# Tuning a minibinder against acetyl-CoA decarbonylase/synthase subunit gamma

The starting design is a 66-residue minibinder that rests a helix and a strand against its target, acetyl-CoA decarbonylase/synthase complex subunit gamma. All structures and outcomes here are computed, and none is confirmed by experiment.

Target sequence: MLERLNIYTDPQRPMTVTQGIYEIGSPDENSPVLITTNFSLTYFIVSGEIEGSRIPSWLLIMDTEGLSVMTAWAAGKFSGDAVGMFVKKCGIEDKVKHKKIIIPGYAASISGDMEEELPGWEILIGPRDASLIPKFLKEMVK

Starting binder: DDDDDDYVEVFFYLRDEDGRRYMIVFFFNYGGDEEEMREFIRRAMNVGRRFAEHHRLTRRVRIVIR

Here is the predicted structure of the unmutated complex.
């Protein structure tokens, strides 16, 4: 829905939100886990779609210096090893009873390296378009 | 030509305290479904507002419906 965006940013003034674990709704130990970059517009779009789905979820925000998913991936800042290391260190394993994580569809190629970094985790390829997140989550939680 | 109808654009013209300008454009082909169009505008307004407030940007909004 809101994926066709034109924004011009200053690299010396990145538009970011703080890296970390965000609670969307009132998630519990069985709630979905998603990850994206710390570009603030991406955060507000993705969190808005999760809110609209009414499926409480954990949203992991990884610091990519404010780059969008595609740009961060192309620059090597959203790699399987970097994402995997963040997942291990951010504390999400203390909040959930499952080891499933949804990555952005544009970053599907990192899943193999990510599996190597995160033994026992299932890496789910999410949609490329954030507007499809509600449908994806509803099909996942049935 | 008529295939370009039934879309909505929400423009956020943003300015920071240093006078730098930013622009966000939200685009949606609503296919004549006016309820979907209104929901899109509501969501775009919310996203744009949260973004602007987070970064302390002033905003001017323009909505184009076709």
């Amino acid at each position: 829905m809101l994926e066709r965006l034109n924004i011009y940013t200053d690299p010396q003034r990145p538009m970011t939100v703080t890296q970390g674990i965000y609670e969307i709704g009132s998630p519990d130990e069985n709630s979905p886990v998603l990850i994206t970059t710390n570009f603030s517009l991406t955060y507000f779009i993705v969190s808005g779609e999760i809110e609209g789905s009414r499926i409480p979820s954990w949203l992991l925000i990884m610091d990519t210096e404010g780059l969008s998913v595609m740009t961060a991936w192309a620059a090597g800042k959203f790699s399987g090893d970097a994402v995997g290391m963040f997942v291990k260190k951010c504390g999400i394993e203390d909040k959930v009873k499952h080891k499933k994580i949804i990555i952005p569809g544009y970053a599907a190629s990192i899943s193999g390296d990510m599996e190597e970094e995160l033994p026992g985790w299932e890496i789910l390829i999410g949609p490329r378009d954030a507007s499809l997140i509600p449908k994806f989550l509803k099909e996942m939680v049935k | 030509d008529d295939d370009d109808d039934d879309y909505v654009e929400v423009f956020f013209y943003l300015r920071d305290e240093d006078g730098r300008r930013y622009m966000i454009v939200f685009f949606f082909n609503y296919g004549g479904d006016e309820e979907e169009m209104r929901e899109f505008i509501r969501r775009a307004m919310n996203v744009g507002r949260r973004f602007a407030e987070h970064h302390r940007l002033t905003r001017r909004v323009r909505i184009v419906i076709r």

On the binder's helix, V47 and F51 cover a hydrophobic patch formed by target M15, L41, F44 and I45, with Y22 and I24 joining from the second strand. Around them, binder D16, R20, R43 and R50 form salt bridges with target R13, D10, E49 and E51, respectively. Each trial mutates the template, meaning the best design so far.

## Y22F + I24Q + V47E

Binder Y22 touches target M15, I24 meets target L5 and L41, and V47 sits against target F44 and I45. What do these mutations do to predicted binding?

It becomes much weaker, and no reliable pose emerges. Polar and charged groups probably suit this greasy patch poorly.

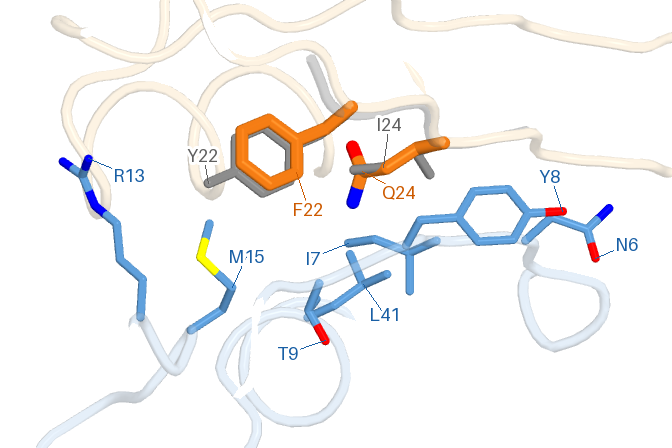
Y22F and I24Q overlaid on the template's pose near target M15 and L41, with old side chains gray, new ones orange and target residues blue. The close-ups each come from a single predicted structure, whose polar contacts are dashed; the description keeps to bonds found in a majority of the models.

## V25I + F27Y + F28Y + R50V

Binder V25 and F27 graze the target, F28 has no steady partner, and R50 lies on target F44 while pairing with E51. True or false: this variant is predicted to bind less tightly than the template?

True, and its placement is uncertain. Losing the salt bridge may contribute, though no mutation is isolated.

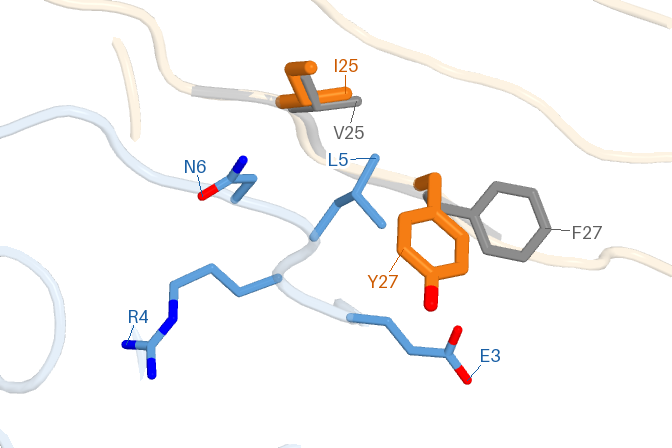
V25I and F27Y beside target E3, R4, L5 and N6.

## F51L

Binder F51 nestles among target M15, S40, L41 and F44. Is leucine expected to enhance or reduce affinity?

Neither is expected, so the template stays. Leucine still reaches target M15, L41 and F44, while binder M23 gains a backbone hydrogen bond to target Y8. An aromatic ring seems optional here.

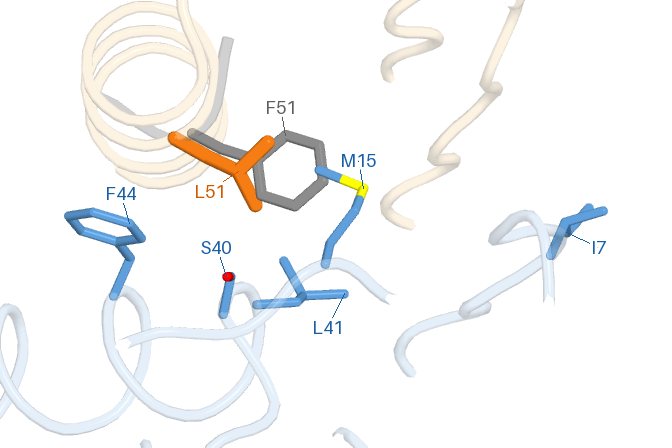
F51L among target M15, S40, L41 and F44.

## M23L + V47L + R50Y + H55I

Binder M23 skims target N6, V47 and R50 share target F44, and H55 hydrogen-bonds to target S40. What happens to modelled binding with these mutations?

It deteriorates sharply, leaving no dependable pose. The new side chains cannot reproduce the salt bridge at 50 or the hydrogen bond at 55, and leucine may crowd position 47.

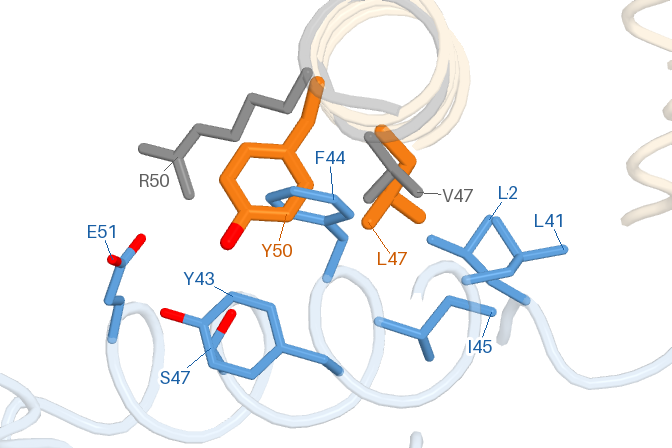
R50Y and V47L overlaid on the template's pose near target F44, I45 and E51.

## D16E + R20L + R50E

Binder D16, R20 and R50 pair with target R13, D10 and E51. What consequence do these mutations have for predicted binding?

It becomes far weaker, with no trustworthy pose. Both arginine salt bridges are forfeited, and binder E50 may repel target E51.

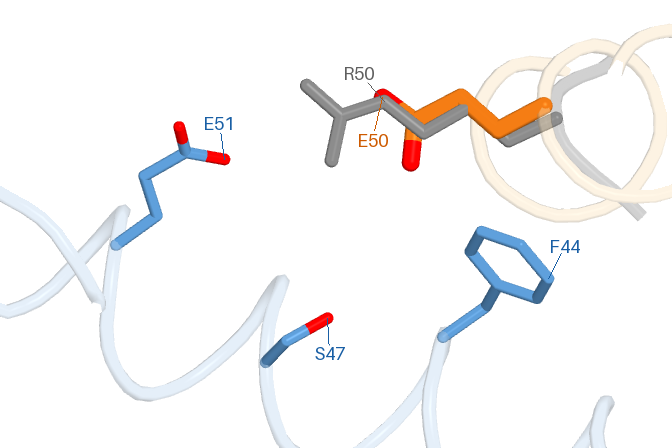
R50E near target F44, S47 and E51.

## Y22F + I24F + A44L

Binder Y22 touches target M15, I24 meets target L5 and L41, and A44 has no lasting contact. True or false: predicted binding is looser than the template's?

True. Binder F22 adds target T9, F24 trades target L5 for I7, L44 stays unengaged, and F40 loses target M1. The bulkier ring at 24 may disturb the fit.

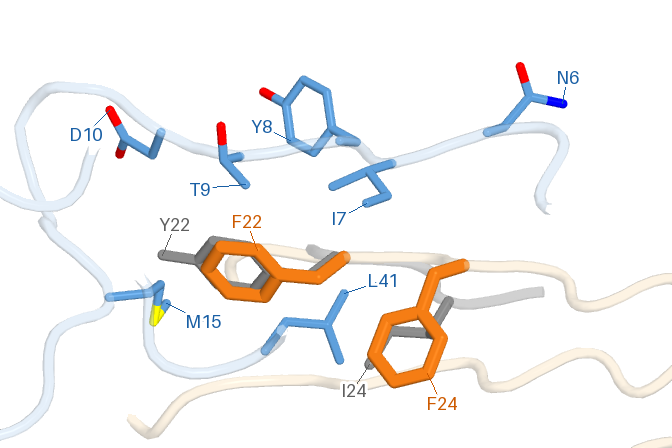
Y22F and I24F beside target I7, T9, M15 and L41.

## Y22N + F26Y + R50Q

Binder Y22 rests on target M15, F26 brushes target L2, and R50 engages target F44 and E51. Are these mutations expected to raise or lower affinity?

They are expected to lower it. The pose changes, binder N22 and Y26 make no steady contact, and Q50 keeps only target F44. The lost packing and charge pairing may both matter.

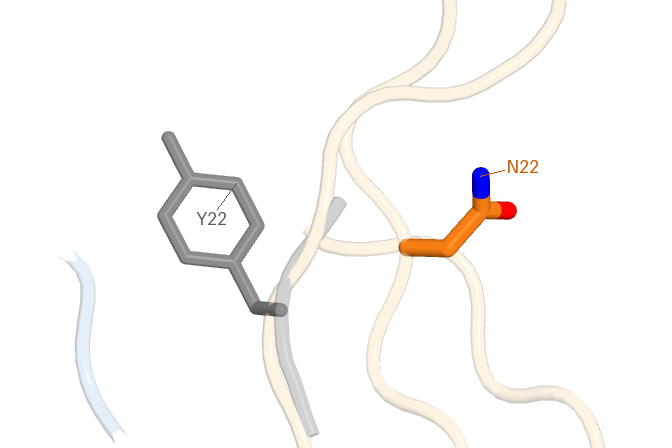
Y22N, with the old binder overlaid on the new pose and no target residue close enough to draw.

## V25F

Binder V25 only grazes target R4. What happens to predicted binding with phenylalanine here?

It stays level, and the mutation is not kept. The ring skims target R4, L5 and N6, while binder F28 replaces F40 against target M1. The added bulk apparently finds no pocket.

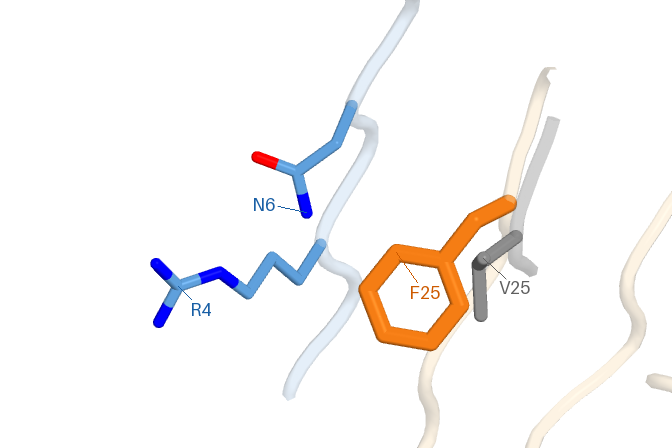
V25F beside target R4 and N6.

## D16E + V25E + F40Y + L57R

Binder D16 pairs with target R13, V25 brushes target R4, F40 touches target M1, and L57 has no steady partner. How do these mutations affect computed binding?

It becomes much weaker. The binder cannot be placed reliably, so contacts do not reveal the cause.

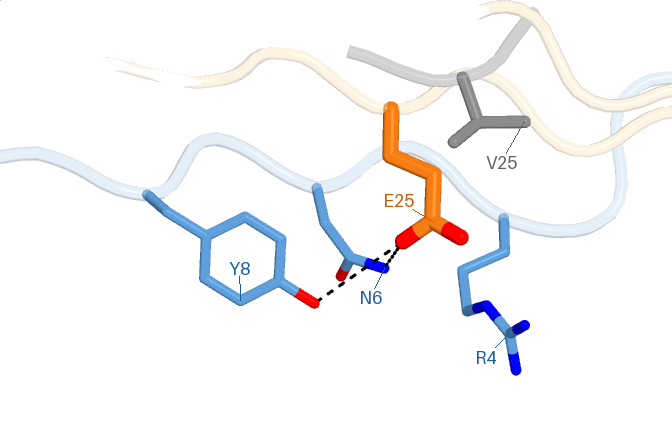
V25E near target R4, N6 and Y8.

## D18A + R20Y + F40Y + F51L

Binder D18 grazes target R13, R20 pairs with target D10, F40 meets target M1, and F51 covers the hydrophobic patch. True or false: this variant is predicted to bind less tightly?

False; predicted binding is roughly equal, and the template stays. Binder A18 and Y40 lack steady contacts, Y20 leans on target D10, and L51 keeps the patch covered. That salt bridge appears dispensable in this combination.

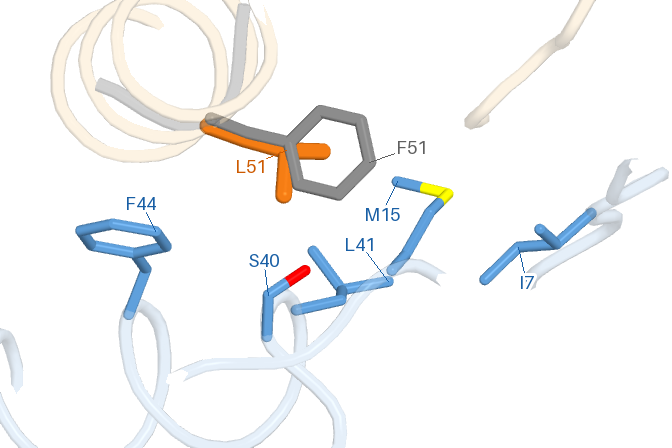
F51L surrounded by target I7, M15, L41 and F44.

## Y22F + M23L + F26M + F51T

Binder Y22 and F51 share target M15, while M23 and F26 lightly touch target N6 and L2. Is this set expected to enhance or reduce affinity?

It is expected to reduce it, and the pose is unresolved. Threonine may be too small and polar for a site that accepts leucine, though the other mutations could contribute.

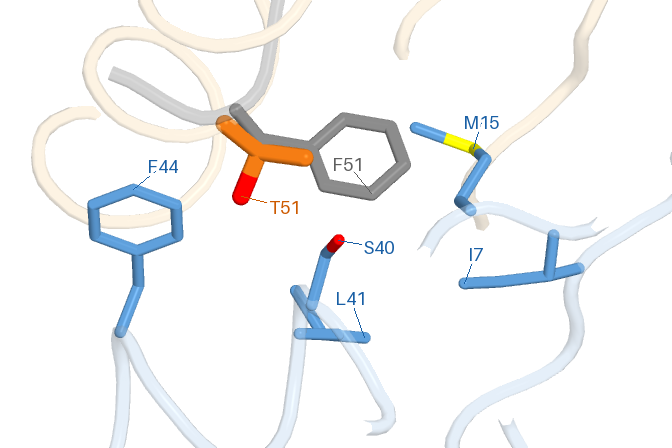
F51T near target M15, S40, L41 and F44.

## V47M

Binder V47 sits against target F44 and I45. What happens to modelled binding when it becomes methionine?

It deteriorates greatly, and no convincing pose remains. Since methionine is also hydrophobic, the likely problem is length. A snug, nonpolar site would also fit the earlier trials containing leucine or glutamate here.

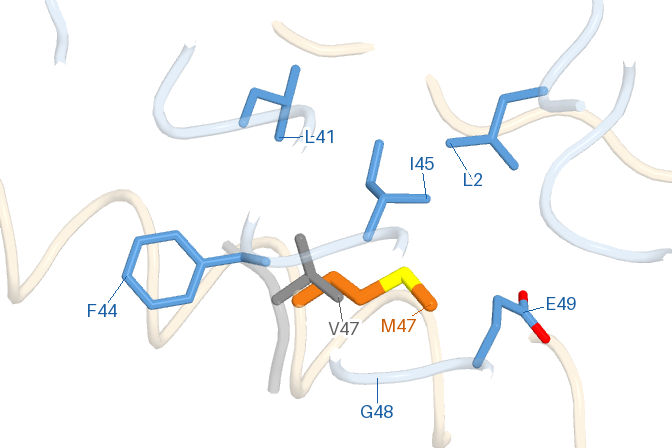
V47M near target F44, I45 and G48.

## F11R

Binder F11, on the first strand, has no steady target contact. What consequence does arginine have for predicted binding?

It becomes stronger, and this variant is the new template. Binder R11 makes no steady contact either, but V25 and F27 gain backbone hydrogen bonds to target N6 and R4, and binder M23 meets target Y8. The effect seems indirect, perhaps through better strand pairing; the contacts do not show how arginine brings that about.

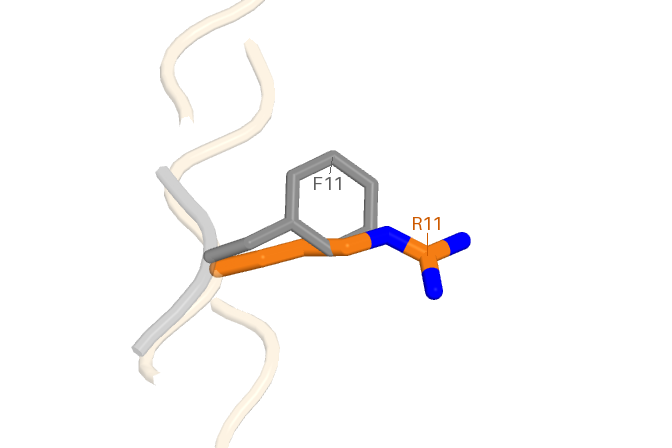
F11R, with no target residue close enough to draw.

## R21E + V25H + F27R + F28A

In this template, R21 grazes target Y8, V25 and F27 bond to the target backbone, and F28 touches target M1. True or false: these mutations loosen predicted binding?

False; it tightens, and all are carried forward. Binder H25 makes a backbone hydrogen bond with target R4, and R27 forms a salt bridge with target E3. Binder E21 still grazes target Y8, while A28 disengages and M23, I24 and F26 lose some packing. Polar side chains may better suit this charged stretch of the target, but no single mutation can be credited.

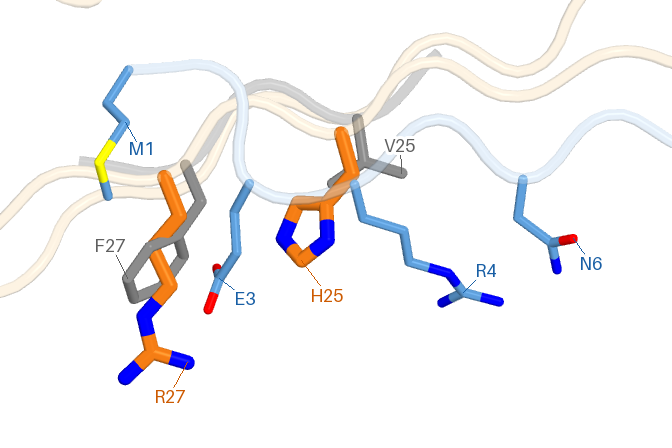
F27R and V25H beside target M1, E3, R4 and N6.

## H25N + F26I + R27M

Binder H25 holds target R4, F26 touches target L2 and I45, and R27 pairs with target E3. Is affinity expected to rise or fall?

It is expected to fall, so the template stays. Binder N25 and M27 make backbone hydrogen bonds to the target, but the salt bridge disappears and I26 misses target I45. Those losses may outweigh the gains.

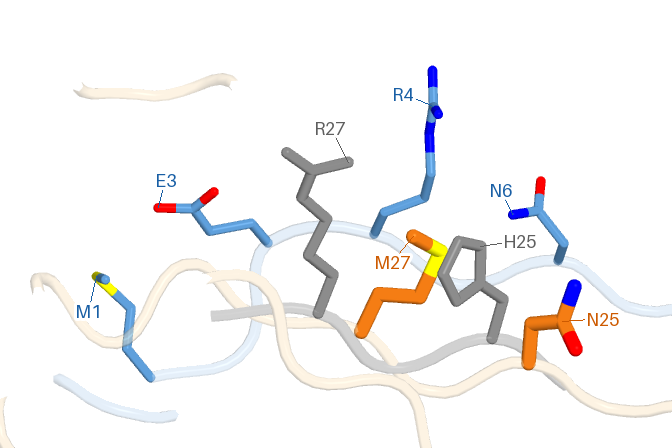
R27M and H25N beside target E3, R4 and N6.

## D3N + D18E + L57F

Among these binder loop residues, D18 brushes target R13, while D3 and L57 have no steady partners. What happens to predicted binding with these mutations?

It improves, and all are kept. Binder E18 forms a salt bridge with target R13, F57 settles on target M15, and N3 remains unengaged. Greater reach at 18 and 57 plausibly helps, though their effects are not separated.

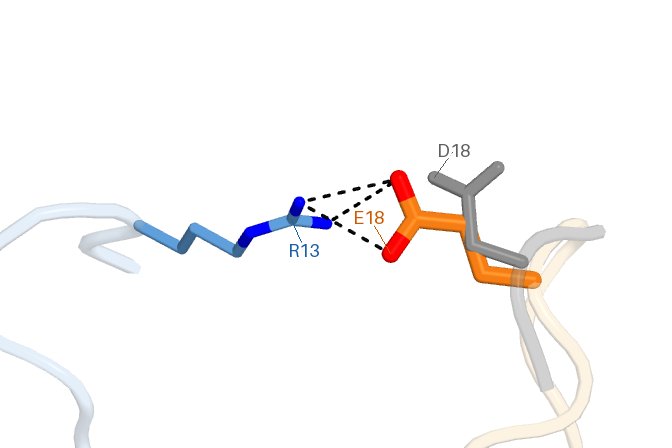
D18E beside target R13.

## The resulting design

The best design carries D3N + F11R + D18E + R21E + V25H + F27R + F28A + L57F. It is predicted to bind far better than the start, with a confidently modelled interface.

Final binder: DDNDDDYVEVRFYLRDEEGREYMIHFRANYGGDEEEMREFIRRAMNVGRRFAEHHRFTRRVRIVIR

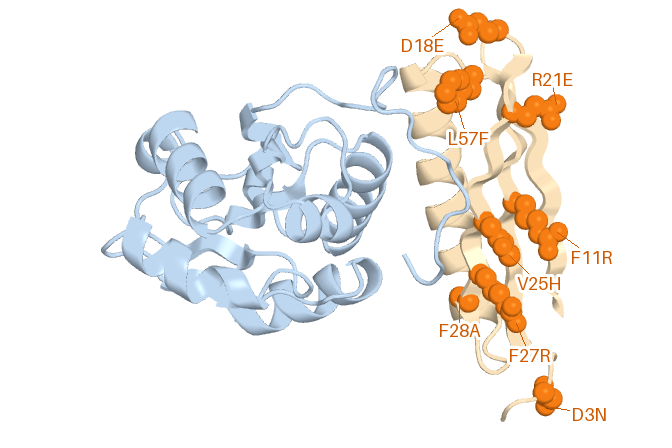
The final complex, with the target pale blue, the binder pale orange and side chains that differ from the start as orange spheres.

## What this target wants

The predictions favor hydrophobic cover for target L5, I7, M15, L41, F44 and I45, supplied by binder Y22, I24, F26, V47, F51 and F57. Position 47 favors compact valine, whereas 51 accepts phenylalanine or leucine.

Around this core, the favored design hydrogen-bonds through H54 to the target T16 backbone and through H55 to target S40. Binder E18, R20, R43 and R50 pair with target R13, D10, E49 and E51, although R20 appears replaceable. Arginine at 11 seems to help indirectly. Binder H25 and R27 arrive in a favorable set, but are not among the final design's main contacts.

The predictions argue against lengthening binder V47. With less certainty, because these mutations come in groups, they also disfavor polar side chains in the core and any of the tested replacements for R50.